The binder covered a patch of a winged helix DNA-binding domain-containing protein from Variovorax, where strands, parts of helices and nearby loops come together. That surface offered acidic side chains, some hydrophobic ones, and backbone groups available for hydrogen bonding.

Target sequence: MPLYFLMKLKHVQLPLRVNTPEEIRLVSVLKATGLIEAEIHALESIGRYIPSQAATVICITEEGTAKLDSWIGDRAPIRRRA

The binder was an antibody Fv, which started as: VH: QVQLQESGPGLVKPSETLSLTCTVSGFSVSDHRLHWVRQAPGKGLEWLGVILRSGNTEYNTPFTSRLTISVDTSKNQFSLKLSSVTAADTAVYYCARRYLGALDHWGQGTLVTVSS VL: EIVLTQSPDFQSVTPKEKVTITCRASQSVIHLLHWYQQKPDQSPKLLIKHISQLESGIPSRFSGSGSGTDFTLTINSLEAEDAATYYCQQSKSLPWTFGQGTKLEIK

Folding the sequences together gives this model.
């Protein structure tokens, strides 16, 4: 499912903050594989009741763009991309 | 502490190959995208290229035939070779690290003069 | 290739004054616009990333604003140590490009 999440990221305004455990896990995988640039936040030291973790997606990398282009090209009928 | 340091010959003859090494500490070259930028005396910054975590490279258009960027993970270094140099290649050369889409740490720079 | 054009090329300024430097991109760079300071005989130093996010250790008198193609670096109360050349840089597209630079000098 990481590639579906990466495709979703291509269609949303960045930077994007996510705070569900599943989204943070997907961001962590995409960051570790080099497909996005992102921060994983540790929020335990902030004084209010806030989730202990969140993530911010900054951008899709050159590798991430190439991965999406290869994946879309394999799945979709021939369409020209700009 | 994150540190980058350029090294190499300060004088190169025209038509020869300029060769520089960036030695890094505080991070692994395999974990970051690493850039070369240069600055001719009294001029602005010129982006030369990047080596990606995959080992693939991207070069600025004027340099595609002359520039090679490579990495040596065992020495925690990455390098620049620029072939067929002329006086126009006289510049201060910087290595830099990408973090979150920007160049957050730079080396001190090394001047390379191309002169007969 | 995305061309970044800074204005002014050069400015002589008095301490405590507000200084603005503009950067115009030939096409949208979205939020991927960054500012660097370079003092004489030093390497560039990242000041601001992503239009307006100050790097750790950068004084709050520096700020960035703008969107898409038009960006501004502001120094709200100039200090003598702010005499430097300032560069904008885009990371939206390869090749990465810098503005031509804006040199600030102290009167």
């Amino acid at each position: 499912m990481p590639l579906y999440f990466l495709m979703k990221l291509k269609h949303v305004q960045l930077p994007l903050r996510v705070n569900t455990p599943e989204e943070i896990r997907l961001v962590s995988v995409l960051k570790a594989t080099g497909l996005i640039e992102a921060e994983i936040h540790a929020l335990e030291s902030i004084g209010r009741y806030i989730p202990s973790q969140a993530a911010t997606v900054i951008c899709i990398t050159e590798e991430g763009t190439a991965k999406l282009d290869s994946w879309i090209g394999d799945r979709a009928p021939i369409r020209r991309r700009a | 502490q994150v540190q980058l340091q350029e090294s190499g010959p300060g004088l190169v003859k025209p038509s020869e190959t300029l060769s520089l090494t960036c030695t890094v500490s505080g991070f692994s070259v395999s974990d970051h995208r690493l850039h070369w930028v240069r600055q001719a005396p009294g001029k602005g910054l010129e982006w030369l290229g990047v080596i990606l975590r995959s080992g693939n490279t991207e070069y600025n258009t004027p340099f595609t035939s002359r520039l090679t960027i490579s990495v040596d993970t065992s020495k925690n270094q990455f390098s620049l070779k620029l072939s067929s140099v002329t006086a126009a290649d006289t510049a201060v050369y910087y290595c830099a690290r990408r973090y979150l889409g920007a160049l957050d740490h730079w080396g001190q720079g090394t001047l390379v003069t191309v002169s007969s | 290739e995305i061309v970044l054009t800074q204005s002014p090329d050069f400015q002589s300024v008095t301490p405590k004054e507000k200084v603005t430097i503009t950067c115009r991109a030939s096409q949208s760079v979205i939020h991927l616009l960054h500012w660097y300071q370079q003092k004489p005989d030093q390497s560039p130093k990242l000041l601001i990333k992503h239009i307006s996010q100050l790097e750790s250790g950068i004084p709050s008198r520096f700020s960035g604003s703008g969107s898409g193609t038009d960006f501004t670096l502001t120094i709200n109360s100039l200090e003598a140590e702010d005499a430097a050349t300032y560069y904008c840089q885009q990371s939206k597209s390869l090749p990465w490009t810098f503005g031509q630079g804006t040199k600030l000098e102290i009167k």

Numbering runs sequentially along each chain, with no antibody scheme applied. Binder residues are marked heavy or light, and the template is the best design at any given step. All structures and outcomes here came from computation, so treat them as plausible predictions that have not been checked by measurement.

## Step 1: heavy G101R

Heavy G101, in CDR-H3, held target E37 through a backbone hydrogen bond. So here was the deal with G101R: it was predicted to bind better, and it became the template.

The arginine kept that bond, formed a salt bridge with target E37, rested against C59 and hydrogen-bonded to the backbone of I60, while light L94 lost contact with target E62. The new contacts may have helped, but simply replacing a flexible glycine could also have steadied the loop.

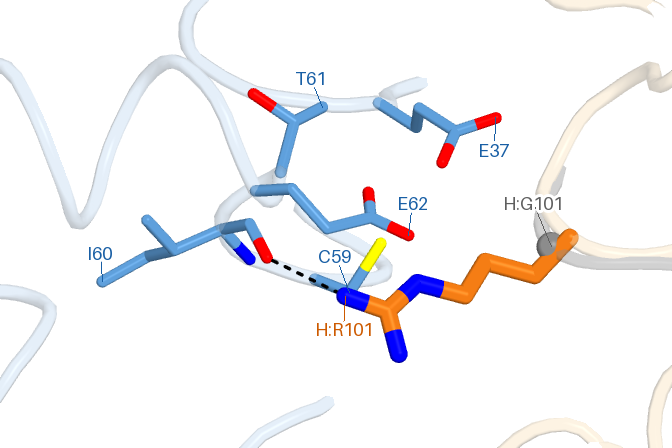
Heavy G101R near target E37, C59, I60, T61 and E62, with the old residue in gray, the new one in orange and the target's residues in blue. Only one of the repeated predictions is pictured each time, with dashes for its possible hydrogen bonds; some don't hold up in repeat predictions, and the text doesn't count them.

## Step 2: heavy S54D

Heavy S54, in CDR-H2, only grazed target E63. Against the template, S54D likely won on binding, and it was carried forward.

The aspartate sat more fully against target E63, but this brought negative charges together, which is normally unfavorable. Closer packing may have offset that, though the contacts did not really explain the gain.

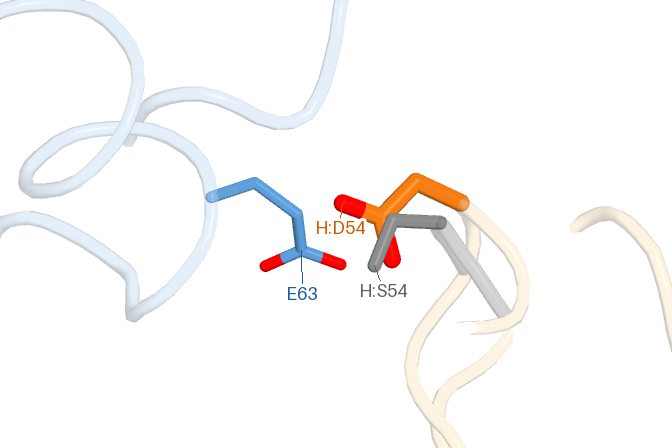
Heavy S54D beside target E63.

## Step 3: light H31F

Light H31, in CDR-L1, lay against target L14, P15 and I58 and hydrogen-bonded to the backbones of L14 and I58. With H31F made, binding was likely to be far poorer, so the template stayed.

The variant could not be placed reliably on the target. Phenylalanine keeps a ring but has no polar side-chain atoms, so the loss of hydrogen bonding was a plausible cause.

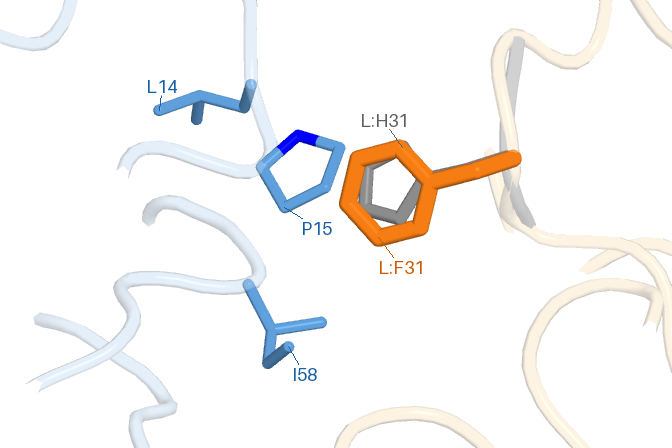
Light H31F laid onto the template's pose, with target L14, P15 and I58.

## Step 4: light H31N

This mutation swapped the same histidine, with its hold on target L14, P15 and I58, for asparagine. When binding was assessed, the variant was predicted to bind far less strongly than the template and was dropped.

No dependable bound structure emerged. Asparagine can hydrogen-bond but is smaller and has no ring, which suggested that the site needed both a broad packing face and a polar group able to reach the backbone.

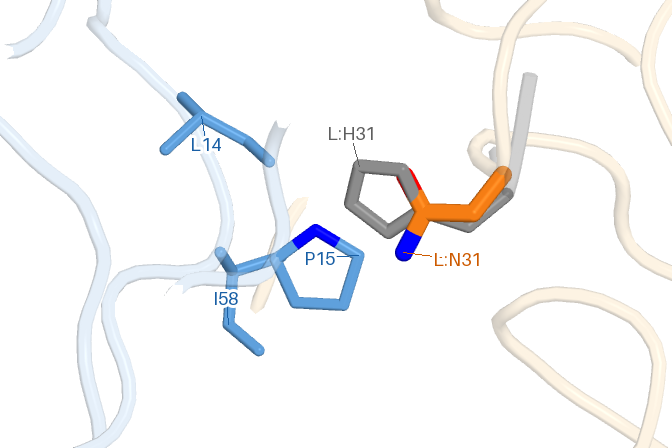
Light H31N with target L14, P15 and I58.

## Step 5: light L32K

Light L32, also in CDR-L1, made only glancing contact with target I58. Per the predictions, L32K appeared to compromise binding severely, and leucine was retained.

The variant's placement was too uncertain to read contacts from. Lysine may have put a charge somewhere poorly hydrated, or the leucine's shape may have supported the surrounding loops.

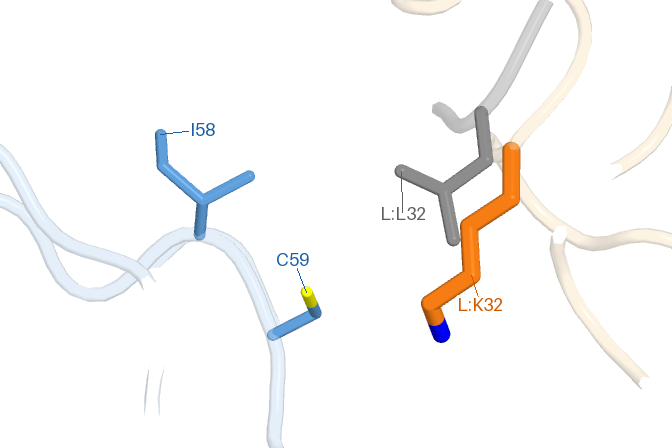
Light L32K near target I58 and C59.

## Step 6: heavy R101A

Heavy R101 had a backbone hydrogen bond and a salt bridge to target E37, and also reached C59 and the I60 backbone. Carrying R101A, the binder formed a modelled interaction stronger than the template's, so this became the new template.

Alanine kept only the backbone bond to target E37. Meanwhile, heavy R98 gained packing against E37, and light L94 returned to target E62. Arginine's extra contacts were evidently dispensable. A methyl group probably restrained the loop more than glycine did while leaving its neighbors room to settle.

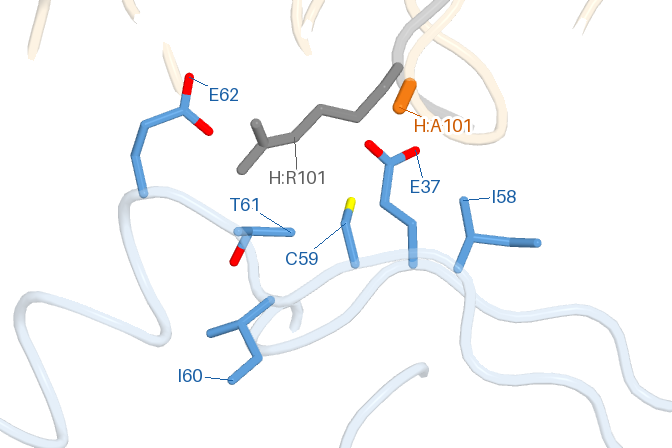
Heavy R101A with target E37, I58, C59, I60, T61 and E62.

## Step 7: light H31Y

In this template, light H31 touched target L14, P15 and I58 and hydrogen-bonded to the I58 backbone. The deal with H31Y was that predicted binding stayed about the same, so histidine remained.

Tyrosine reproduced those contacts, including the hydrogen bond, which fitted the idea of a ring bearing a polar group. One caveat is that phenylalanine and asparagine had been tried with arginine at heavy 101, so the comparison was imperfect.

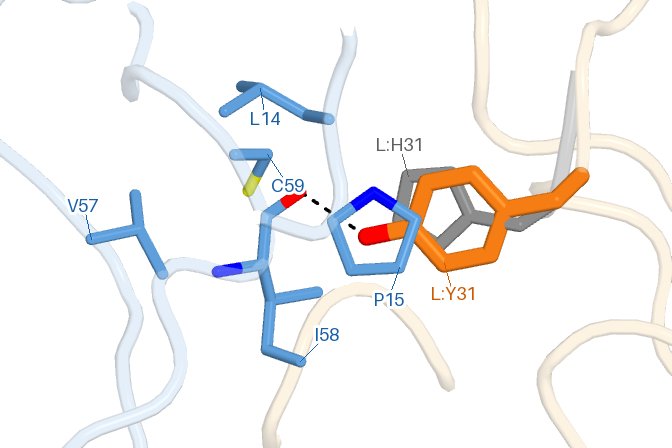
Light H31Y among target L14, P15, V57, I58 and C59.

## Step 8: heavy L100Y

Heavy L100, in CDR-H3, lay along target strand residues E37, A38 and E39, with a backbone hydrogen bond to E37. Against the template, L100Y likely lost on binding by a wide margin and was set aside.

There was no trustworthy arrangement of the complex to inspect. A long, rigid tyrosine may not have fitted along the strand without displacing the loop.

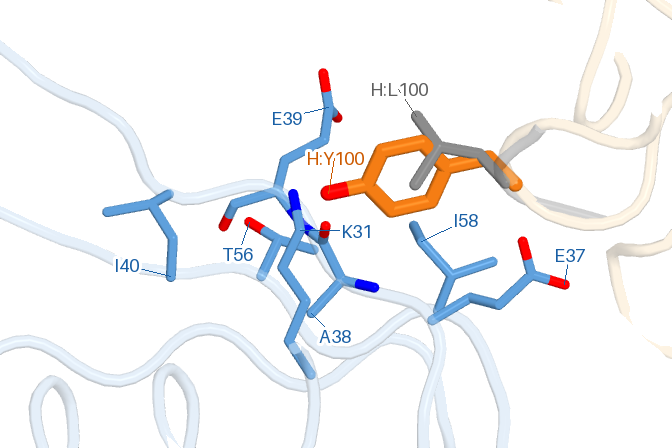
Heavy L100Y overlaid on the template's pose, with target K31, E37, A38, E39, I40, T56 and I58.

## Step 9: heavy R53T

Heavy R53, in CDR-H2, hydrogen-bonded to the backbone of target A32 and used its own backbone to bond with E63. If R53T was made, binding was likely to be comparable, and the template did not change.

Threonine gave up target A32, kept the backbone bond to E63 and added a side-chain hydrogen bond to that glutamate. The loss and the gain probably cancelled out.

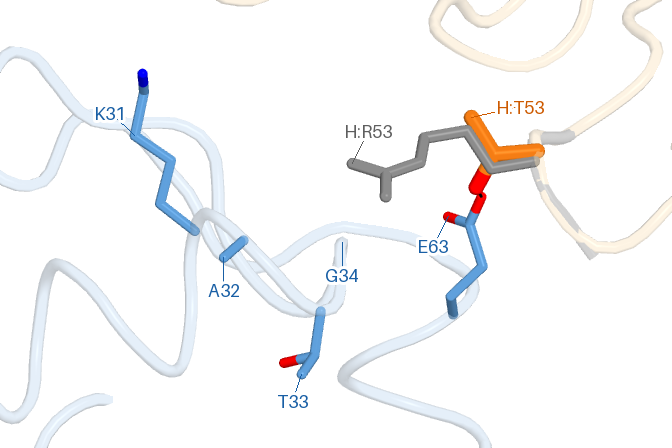
Heavy R53T near target K31, A32, T33, G34 and E63.

## Step 10: heavy A101Y

Heavy A101 met the target only through its backbone bond to E37. Assessed for binding, the A101Y variant was computed to hold on far less strongly than the template, so alanine stayed.

The prediction did not settle on a convincing complex. Arginine had been accommodated here, so size alone was an unlikely explanation. A flexible chain can bend out of a tight space, whereas an aromatic ring probably could not.

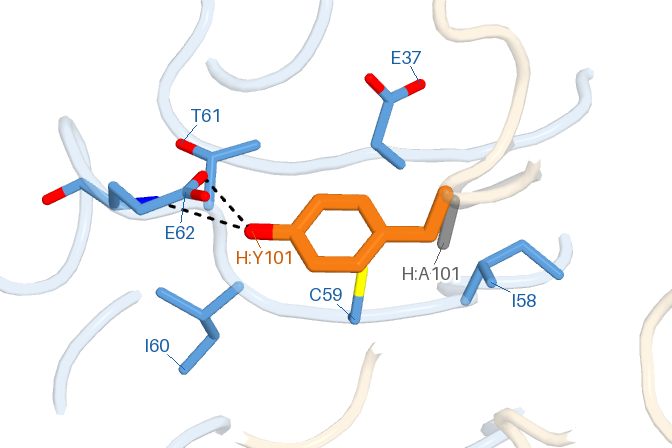
Heavy A101Y with target E37, I58, C59, I60, T61 and E62.

## Step 11: heavy N56G

Heavy N56, in CDR-H2, had no consistent contact with the target. Going by the modelling, N56G appeared to be neutral, and it was not adopted.

Glycine made no lasting contact either. The position seemed to lie outside the working interface, and any added flexibility had no evident cost.

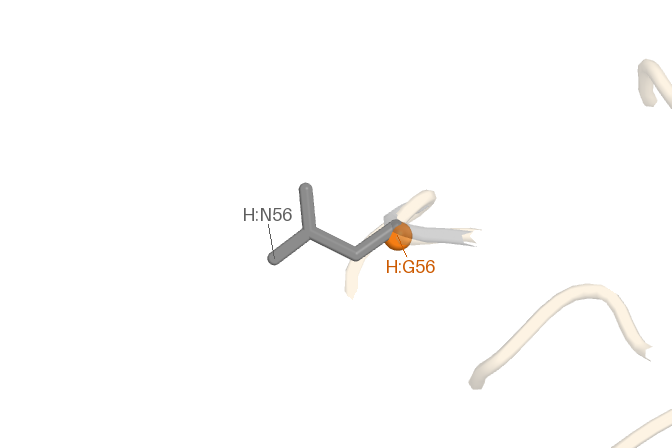
Heavy N56G, with no target residue close enough to draw.

## Step 12: heavy D54F

Heavy D54 rested against target E63 despite their shared charge. Carrying D54F, the binder formed a predicted interaction that roughly matched the template's, so aspartate was kept.

Phenylalanine only brushed target T33 and E63, and heavy R53 lost its bond to the backbone of target A32. Relief from charge repulsion may have balanced the lost contacts. Either way, an acid did not seem essential here.

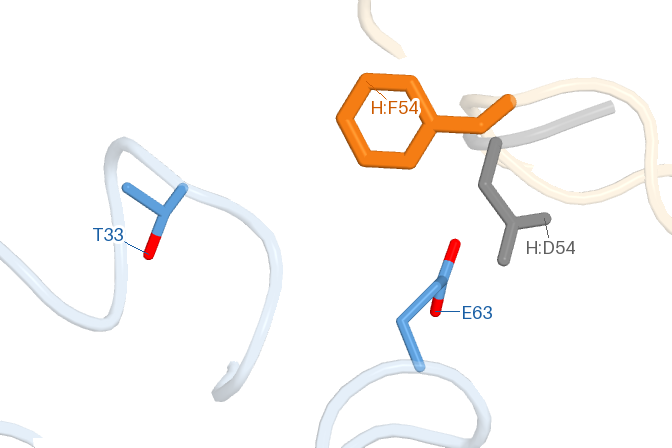
Heavy D54F near target T33 and E63.

## Step 13: heavy L52G

Heavy L52, in CDR-H2, leaned on target helix residues E62 and E63. Here was the story with L52G: it was expected to bind worse, and it went no further.

Glycine had no stable contact with the target, and heavy L100 also lost its packing against target E37. Glutamates have nonpolar stems beneath their charged tips, and the leucine probably contributed by covering those.

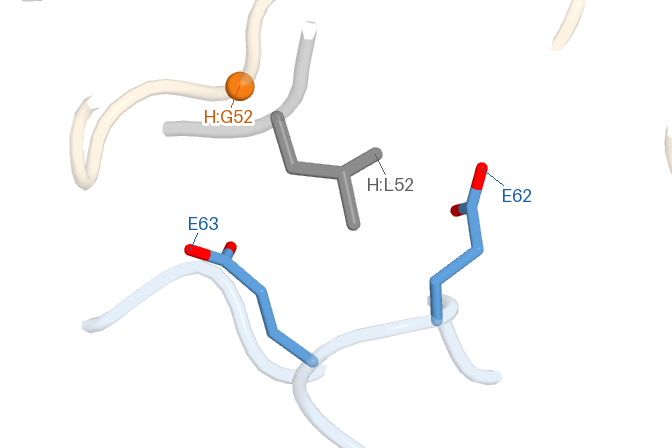
Heavy L52G beside target E62 and E63.

## Step 14: light L32W

Light L32 just skimmed target I58 and C59. Set against the template, L32W likely lost heavily on binding and was discarded.

The variant had no well-defined position on the target, and tryptophan's bulk may have crowded the nearby loops. Together with the lysine result, this suggested that a residue with little direct contact can still be tightly constrained.

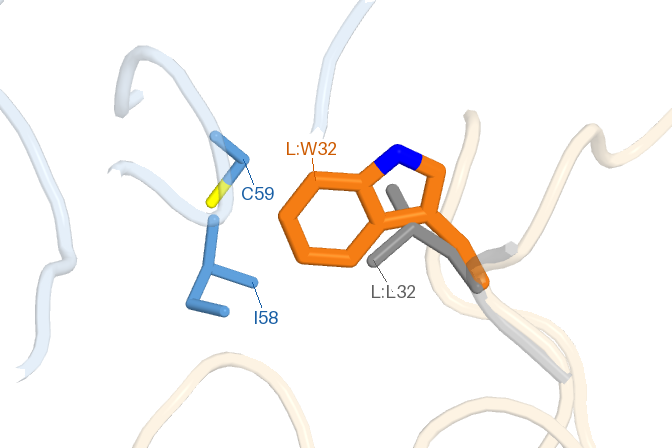
Light L32W placed on the template's pose, with target I58 and C59.

## Step 15: light H50F

Light H50, in CDR-L2, sat against target I58. With H50F in place, binding was likely to be much poorer, and the template kept its histidine.

Phenylalanine still touched target I58, but heavy R98 and heavy L100 both stopped packing against target E37. The damage therefore looked indirect, perhaps because the smaller, polar histidine helped position CDR-H3.

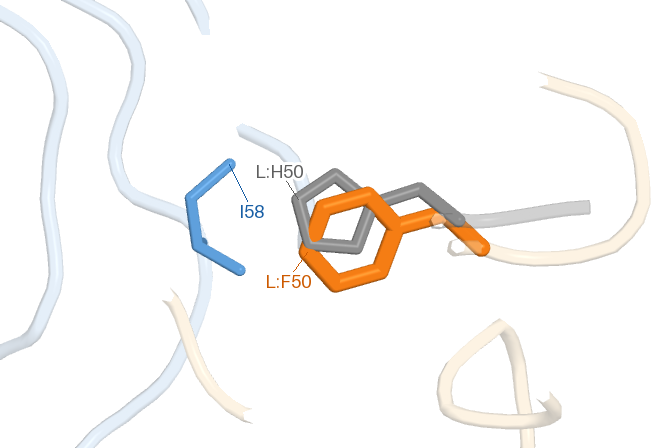
Light H50F against target I58.

## Step 16: heavy L100V

Heavy L100 still covered target E37, A38 and E39, with its backbone bonded to E37. On binding, the L100V variant was predicted to be weaker than the template, so leucine stayed.

Valine preserved the backbone bond but touched target I58 in place of that stretch of strand. Its shorter, beta-branched side chain probably lacked the reach. Since tyrosine had also fared poorly, leucine's particular length and shape seemed to matter.

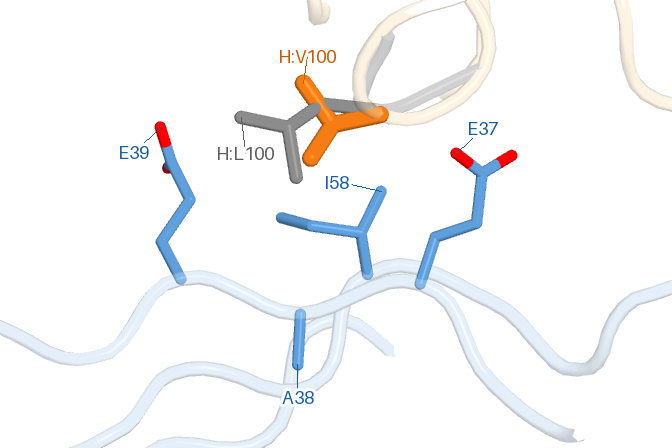
Heavy L100V with target E37, A38, E39 and I58.

## The resulting design

The best design was the template from step 6: VH: QVQLQESGPGLVKPSETLSLTCTVSGFSVSDHRLHWVRQAPGKGLEWLGVILRDGNTEYNTPFTSRLTISVDTSKNQFSLKLSSVTAADTAVYYCARRYLAALDHWGQGTLVTVSS VL: EIVLTQSPDFQSVTPKEKVTITCRASQSVIHLLHWYQQKPDQSPKLLIKHISQLESGIPSRFSGSGSGTDFTLTINSLEAEDAATYYCQQSKSLPWTFGQGTKLEIK

It differed from the start by heavy S54D and heavy G101A, the latter reached by way of arginine. Its predicted binding was far better than that of the start, with moderate confidence in the modelled interface.

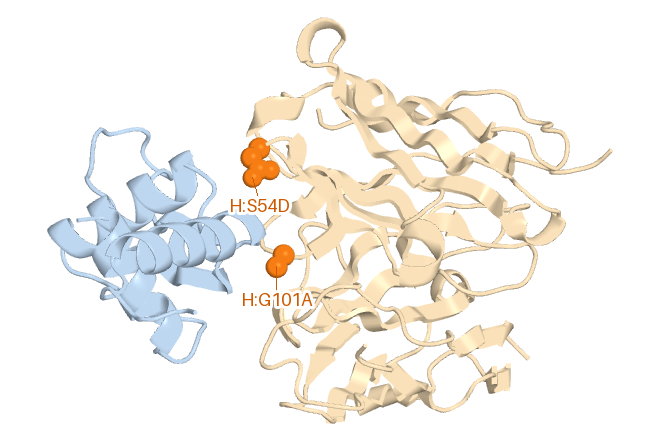
The whole final complex, with the target in pale blue, the binder in pale orange and the side chains from heavy S54D and G101A as orange spheres.

## What this target wants

The predictions favored meeting the target's acidic residues with both charge and nonpolar packing. Heavy R98 formed salt bridges with target E37 and E62, while heavy R33 paired with E63 and also contacted T61 and the G34 backbone. Neither was mutated, nor was light L94 against target E62, so their roles were inferred from contacts alone. Leucine was favored at heavy 100, along the target strand from E37 to E39, and at heavy 52, against E62 and E63. Alanine did best at heavy 101, where the backbone made the contact.

Around target L14, P15 and I58, the predictions favored a ring that can hydrogen-bond at light 31, either histidine or tyrosine, backed by leucine at light 32 and histidine at light 50. Heavy 53, 54 and 56 were more forgiving, although aspartate beat serine at 54.

The changes to avoid, on these predictions, were tyrosine at heavy 100 or 101, shortening the leucines at heavy 52 or 100, charge or bulk at light 32, losing either the ring or the polarity at light 31, and a purely nonpolar ring at light 50.